Engineer: The target is an ABM domain-containing protein from bacteria: MNLPHQPGAYGAQFPDHGRSAADHDKDLPTAVVVAAYYRVHPEDRQSFVDAVIPDVLAARKMPGCIYYAFAADLTDANLFHLVEGWADEAAYERHEQAPSFLAALAHVVKHVRILDRQGIRYEVARQIIDDPRSKVAPA

The starting nanobody, numbered sequentially along its chain, is: QLQLVESGGGLVQAGGSMRLSCAASGSISKYFMGWHRQAPGKQRELVAAIIREVITYDDSVKGRFTISRDNTKNTVYLQMNSLKVEDTAVYYCARGDLTPVRWNFYWGQGTQVTVSS

Here is the predicted structure of the unmutated complex.
């Protein structure tokens, strides 16, 4: 029996939200992770959201993008967290130079008061993947 | 230490033109380069910026001002046409080191532009 059985028995019904659209199902190793936060002035919140959504959508389509998402902090609606995962340094650098990222950056500088921010880049030494769409056992 | 030196400001009649220059002591080719202005009693505001091929303008200057750069001379320009009295301000050149992990601006000392009626 080589066909999946009834829907809902395993991860076949999981939505694929938040994952990169490009070749993500290859389970490429992540080499670079960026975690950053941006606290914005309350009056500029919507401008920030409007500026970054196109970049998020474009970044998810770029070769080598493992994960790219902005999220609002549950305890502060004006605090936004960014997490990026890239397959290698070159993929990360291509995004930093991409027109979609630069357009978002220009819009943020023009319209958004950033009250606080920090960003940290991590070089990944090892990763373990727990993906219900895959039966790969942890190392 | 990065230095930014603005030049080209002065007095001009309304409807006239003026070109500002910003000479940088280091590379500008991969950075946010912007012109900001500050009128008396107002906050500093972005007028125009260039990041690689991406260019943006404040709505109040769109169609009248043009930002450009010469990467070989590490110089950014602001061509200002059809000047209005409300364009009167100190104009600042800025380089932005803006990445997901860095958010720093470096500023020149500014050049005064005064538009008389």
């Amino acid at each position: 029996m080589n066909l999946p059985h009834q829907p809902g028995a395993y991860g076949a019904q999981f939505p694929d939200h938040g994952r990169s659209a490009a070749d993500h199902d290859k389970d490429l190793p992540t080499a670079v992770v960026v975690a950053a936060y941006y606290r914005v002035h309350p009056e500029d919140r919507q401008s920030f959201v409007d500026a970054v959504i196109p970049d998020v959508l474009a970044a998810r389509k770029m070769p080598g993008c493992i994960y790219y998402a902005f999220a609002a902090d549950l305890t502060d609606a004006n605090l936004f967290h960014l997490v990026e995962g890239w397959a290698d340094e070159a993929a990360y650098e291509r995004h930093e130079q991409a027109p979609s990222f630069l357009a978002a950056l220009a819009h943020v500088v023009k319209h958004v008061r950033i009250l606080d921010r920090q960003g940290i880049r991590y070089e990944v030494a090892r990763q373990i993947i727990d993906d219900p769409r895959s039966k790969v056992a942890p190392a | 230490q990065l230095q930014l030196v603005e030049s080209g400001g002065g007095l001009v009649q309304a409807g006239g033109s003026m070109r500002l220059s910003c000479a940088a002591s280091g590379s500008i080719s991969k950075y946010f380069m912007g012109w900001h202005r500050q009128a008396p009693g107002k906050q500093r505001e972005l007028v125009a910026a260039i990041i690689r091929e991406v260019i943006t303008y404040d709505d109040s200057v769109k169609g009248r001002f043009t930002i450009s750069r010469d990467n070989t001379k590490n110089t950014v320009y602001l061509q200002m046409n059809s000047l209005k009295v409300e364009d009167t301000a100190v104009y600042y050149c800025a380089r932005g080191d803006l990445t997901p992990v860095r958010w720093n601006f470096y500023w020149g000392q500014g050049t005064q532009v005064t538009v008389s009626s």

Analyst: Every structure and binding effect we discuss is a computational prediction, not a measurement.

Engineer: True or false: the D58E mutation in the binder's CDR2 would improve on the starting design.

Analyst: False, the two are predicted to tie. Aspartate only grazes the target's K110, and glutamate, with the same charge on a longer side chain, does no more. The starting design remains the current lead.

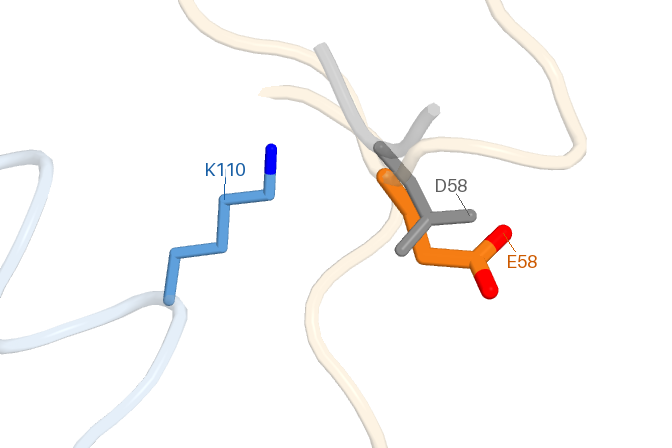
D58E beside target K110, with the old side chain in gray, the new one in orange and target residues in blue. The close-ups each come from a single predicted structure, whose polar contacts are dashed; the text goes by what most predictions agree on, which may be fewer bonds.

Engineer: Would V54Y, also in CDR2, make binding worse or better?

Analyst: Neither, by prediction. Valine rests against L102 on a target helix, and the larger tyrosine extends to the target's A103 and A106 as well. Covering more of the helix brings no clear gain, so valine stays.

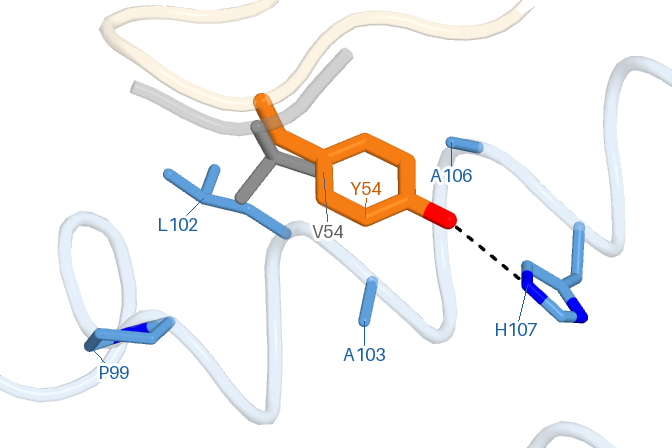
V54Y with target residues L102, A103 and A106.

Engineer: What is the expected effect of T56S in CDR2 together with P100Y in CDR3?

Analyst: They are expected to diminish binding. Serine lacks threonine's methyl group and trades packing on target A106 for faint contact with A106 and K110. Tyrosine keeps proline's contact with target F101 and its backbone hydrogen bond to R117, but leaves the target's E84 and E96 for Y38, F70 and L82, hydrogen bonding to Y38 and D55. Binder D59 also loses its salt bridge to target K110. The losses may outweigh the new contacts, though neither mutation can be blamed alone.

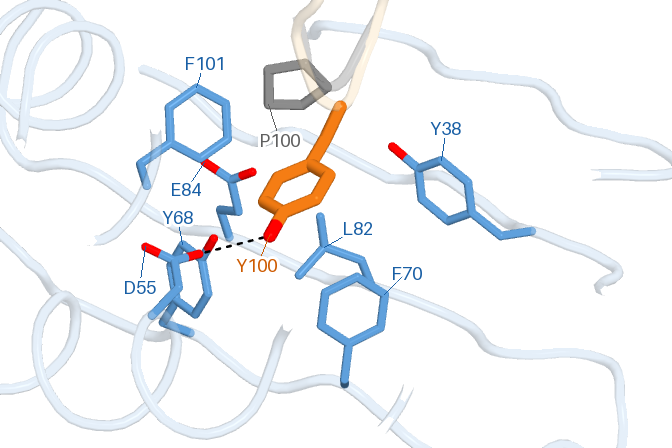
P100Y among target residues Y38, D55, F70, L82, E84 and F101.

Engineer: True or false: D58Y would outperform the current lead.

Analyst: False, predicted binding is about level. The aromatic ring skims target K110 just as aspartate does, and binder P100 loses contact with target E84. The negative charge at binder position 58 seems to contribute little here.

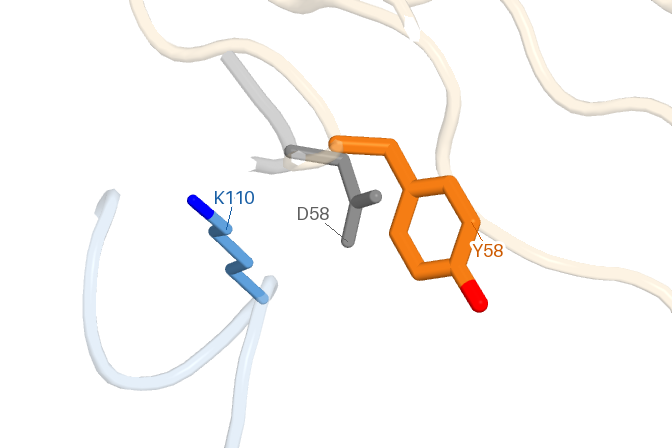
D58Y next to target K110.

Engineer: Hypothetically, would L98E in CDR3 make this a worse binder or a better one?

Analyst: Far worse, in the prediction. Leucine lies against the target's L105, while the variant has no reliable bound arrangement to inspect. A plausible reason is that burying a charge against a hydrophobic helix face strips away its water without offering a partner.

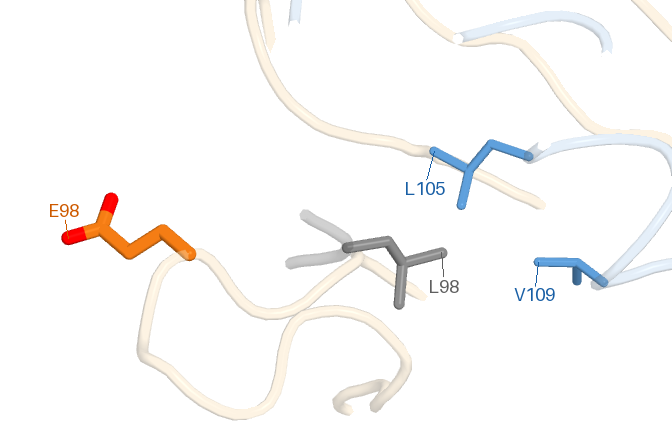
L98E laid onto the earlier design's pose, with target L105 and V109.

Engineer: What should I expect from combining R52A and V54Y in CDR2?

Analyst: No real change in predicted binding. Arginine lies against target Q97 and L102, whereas alanine just brushes L102. Tyrosine adds target A103 to valine's contact with L102. Binder T56 gains contact with target K110, binder D59 loses its salt bridge there, and binder P100 leaves target E84. Since V54Y alone also ties, the arginine looks dispensable. Neither mutation is kept.

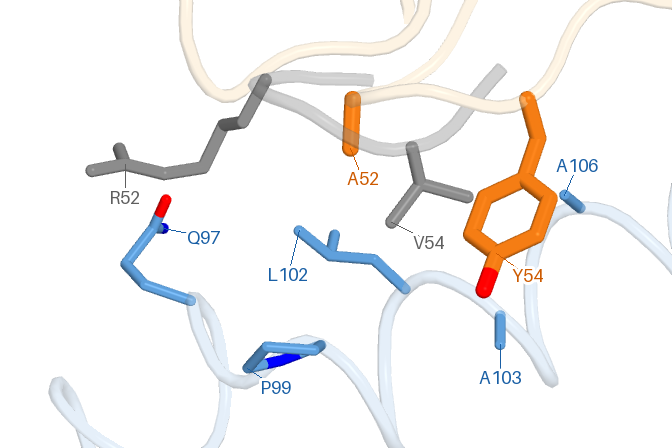
R52A and V54Y with target Q97, L102, A103 and A106.

Engineer: True or false: I51F in CDR2 plus T99I in CDR3 would beat the current lead.

Analyst: False, the pair is predicted to bind far worse. In the lead, binder I51 contacts target L102, and binder T99 contacts target E96. The variant cannot be placed with confidence. Phenylalanine might crowd the helix, or isoleucine might suit an acidic neighbor less than threonine's hydroxyl does, but this round cannot separate the two.

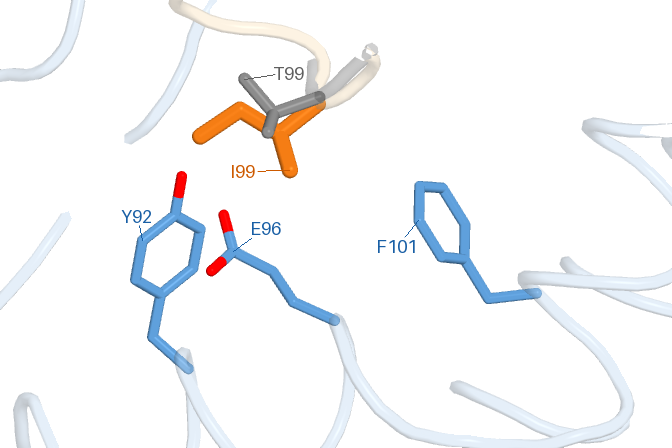
T99I with target Y92, E96 and F101.

Engineer: Would F105G in CDR3 weaken or strengthen binding?

Analyst: It is predicted to weaken it greatly. The binder's phenylalanine covers target V109, and without it no dependable complex emerges. Glycine removes the hydrophobic side chain and makes the backbone more flexible, either of which could account for the loss.

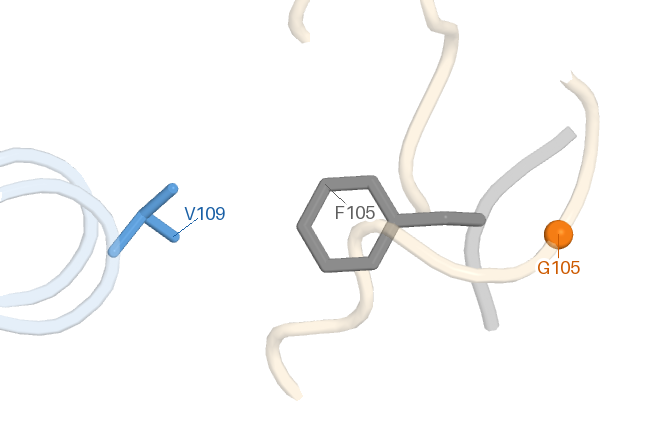
F105G superimposed on the earlier design's pose, beside target V109.

Engineer: In short, what is the expected effect of R52G in CDR2 with N104K in CDR3?

Analyst: They are expected to enhance binding, and this variant becomes the current lead. Glycine gives up arginine's packing on target Q97 and L102, keeping only a trace of contact with L102. Binder position 104 has no lasting contact as either asparagine or lysine. Binder P100 also loses target E84, and binder W103 loses target V109. The contacts don't explain the gain, and neither mutation can take sole credit.

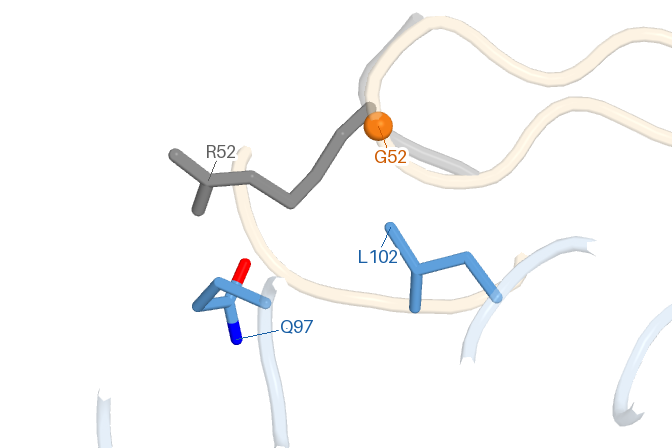
R52G with target Q97 and L102.

Engineer: True or false: adding T56E would outperform this new lead.

Analyst: False, the prediction is a tie. Threonine now hardly reaches target K110, while glutamate forms a salt bridge with it. Surface salt bridges often yield little because water already solvates both charges well, which may apply here.

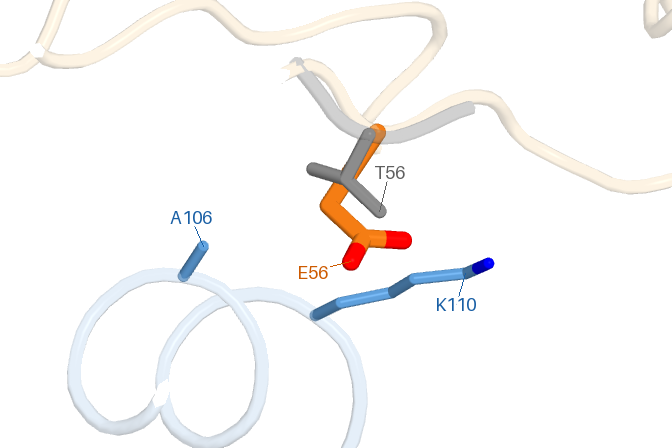
T56E near target A106 and K110.

Engineer: Would T99Q and V101S together in CDR3 make binding worse or better?

Analyst: Worse, as modelled. Glutamine contacts target E96 as threonine does. The binder's valine sits on the target's strands at V34, G119, I120 and R121. Serine keeps V34 and R121 and hydrogen bonds to target Y92, but loses G119 and I120. A small polar residue may fill that space poorly, although the glutamine could also be responsible.

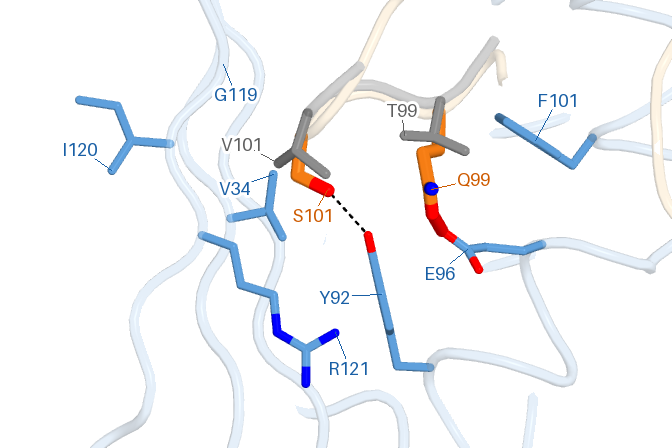
T99Q and V101S with target V34, Y92, E96, G119, I120 and R121.

Engineer: What effect is expected from P100H with V101Q?

Analyst: Essentially none on predicted binding. Histidine retains proline's contacts with target L82 and F101 and the backbone bond to R117, adding packing on target Y38 and F70 and hydrogen bonds to Y38 and Y68. Glutamine, like serine, exchanges target G119 and I120 for a hydrogen bond to Y92. Binder W103 regains target V109. Gains and losses may cancel, and the lead is unchanged.

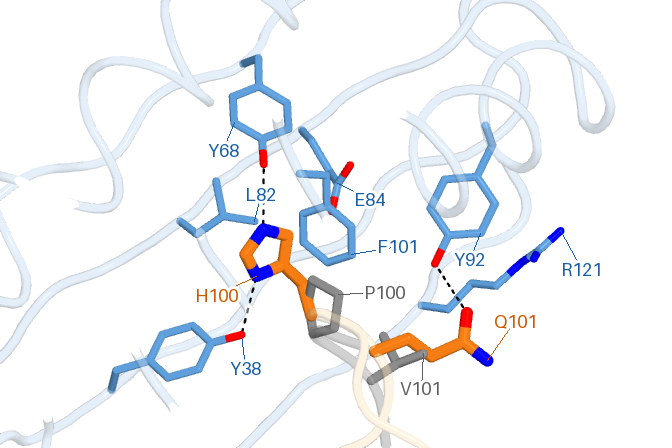
P100H and V101Q among target Y38, Y68, L82, Y92, F101 and R121.

Engineer: True or false: D58R with V101I would bind better than the current lead.

Analyst: False, they are computed to be about equal. Binder D58 has no steady contact in this lead, and arginine only grazes target K110. Isoleucine meets the same target residues as valine, V34, G119, I120 and R121, so its extra carbon seems to fit without adding much.

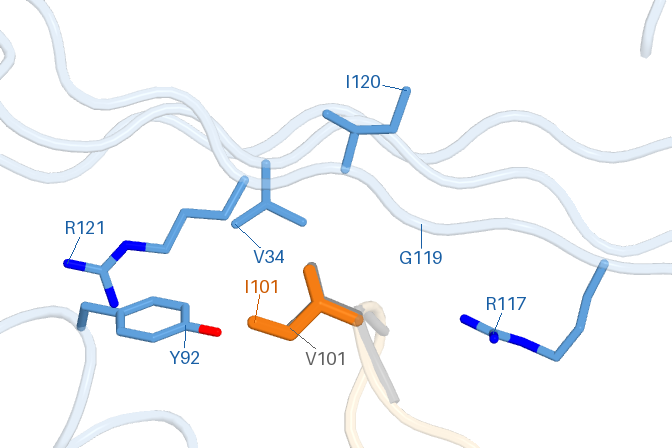
V101I with target V34, G119, I120 and R121.

Engineer: Hypothetically, would D58W with P100V hurt binding or help it?

Analyst: Neither, according to the prediction. Tryptophan lies against target K110, which aspartate does not steadily reach. Valine preserves proline's contacts with target L82 and F101 and adds V34. The hydrogen bond to target R117 survives again, presumably because it comes from the backbone. Neither mutation is carried forward.

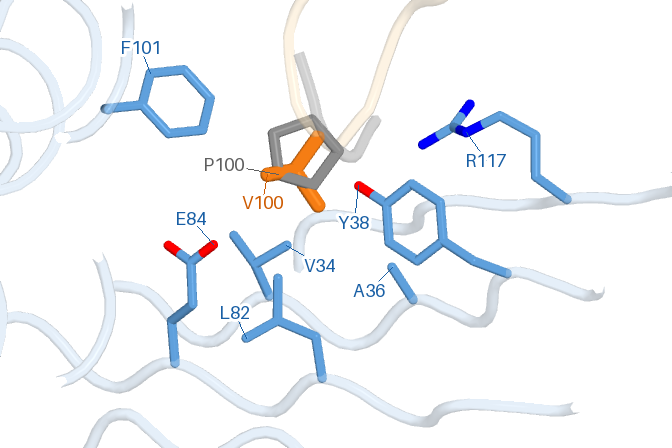
P100V with target V34, L82, F101 and R117.

Engineer: Briefly, what is L98I expected to do?

Analyst: It is expected to diminish binding. Both isomers contact target L105, so the contacts alone don't explain the drop. Isoleucine branches closer to the backbone, and alongside L98E this suggests the position depends on shape as well as hydrophobicity.

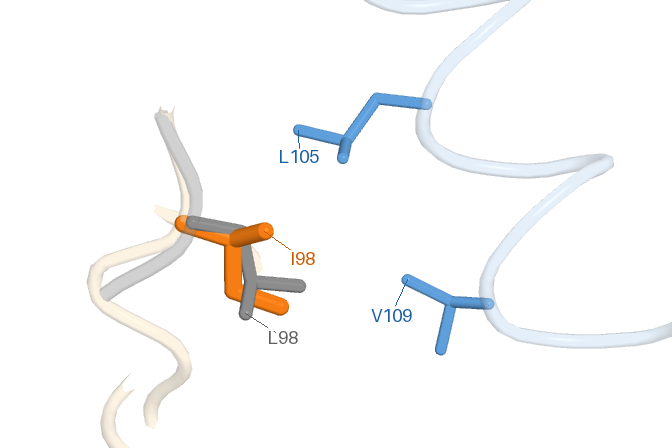
L98I beside target L105 and V109.

Engineer: True or false: I51V would outperform the current lead.

Analyst: True, it is predicted to bind better and becomes the current lead. Isoleucine touches target L102 and L105 at this stage, while the shorter valine touches only L102. Less bulk may let CDR2 settle more comfortably against the helix. That would fit the poor result with phenylalanine here, though that round also includes T99I.

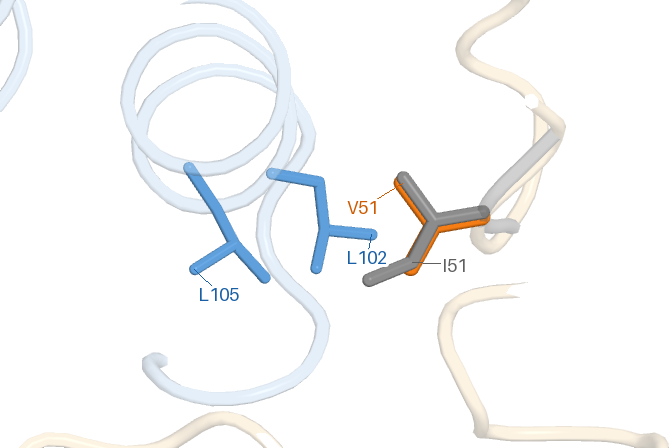
I51V with target L102 and L105.

Engineer: Would T56I together with T99S make binding worse or better?

Analyst: Better, by prediction, and both are kept. Isoleucine presses against target A106 and K110, which threonine only skims. Serine replaces threonine's packing on target E96 with light contact to the target's Y38, E96, F101 and R117. Binder F32 gains target A106, binder D58 gains target K110, and the backbone hydrogen bond to K110 passes from binder Y57 to framework residue L46. Closer nonpolar packing along the helix may help, but neither mutation is isolated.

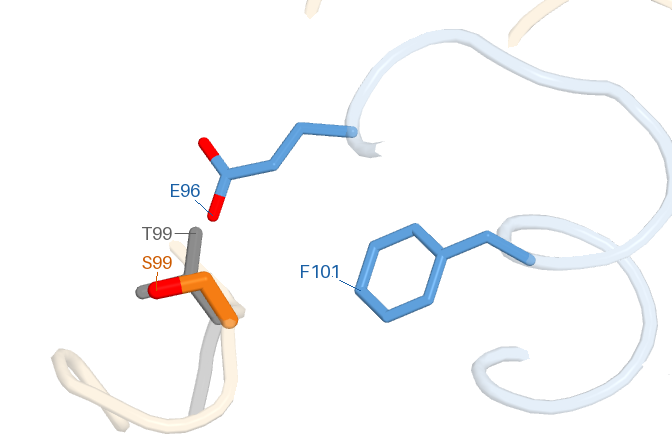
T99S with target E96 and F101.

Engineer: Which design is best overall?

Analyst: That one, carrying I51V, R52G, T56I, T99S and N104K. It is predicted to bind far better than the start, with a confidently modelled interface. Its sequence is: QLQLVESGGGLVQAGGSMRLSCAASGSISKYFMGWHRQAPGKQRELVAAIVGEVIIYDDSVKGRFTISRDNTKNTVYLQMNSLKVEDTAVYYCARGDLSPVRWKFYWGQGTQVTVSS

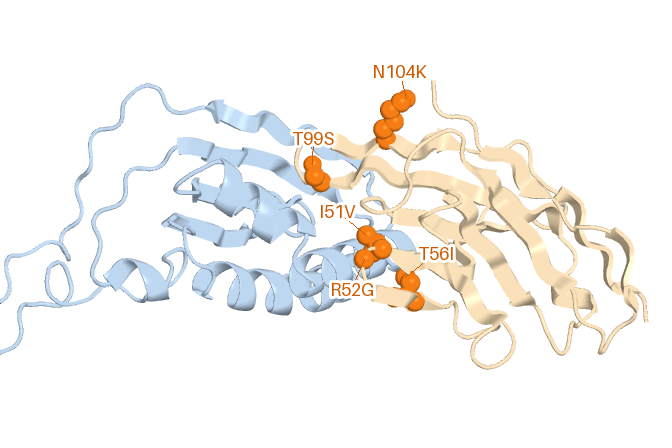
The whole final complex, with the target in pale blue, the binder in pale orange and side chains that differ from the start as orange spheres.

Engineer: What does this target want from a binder?

Analyst: The predictions favor well-fitted hydrophobic side chains along the target's helix face at L102, L105, A106 and V109. The binder supplies F32 from CDR1, L46 from the framework, V51, V54 and I56 from CDR2, and L98, W103 and F105 from CDR3. Single mutations give the clearest support to valine at 51, leucine at 98 and phenylalanine at 105.

On the target's strands, binder P100 bonds through its backbone to target R117, and binder V101 covers target V34 and G119 through R121. Histidine or valine at 100, and isoleucine or glutamine at 101, appear in designs that tie. The binder's G52 with K104, and I56 with S99, are favored as pairs, with their individual shares unknown.

The predictions argue against glutamate or isoleucine at binder position 98 and glycine at 105, and against the pairs I51F with T99I, T56S with P100Y, and T99Q with V101S. They show no clear reward for changing position 58, enlarging 54 or adding a salt bridge from 56 to target K110, so they appear to favor a close nonpolar fit over simply adding contacts.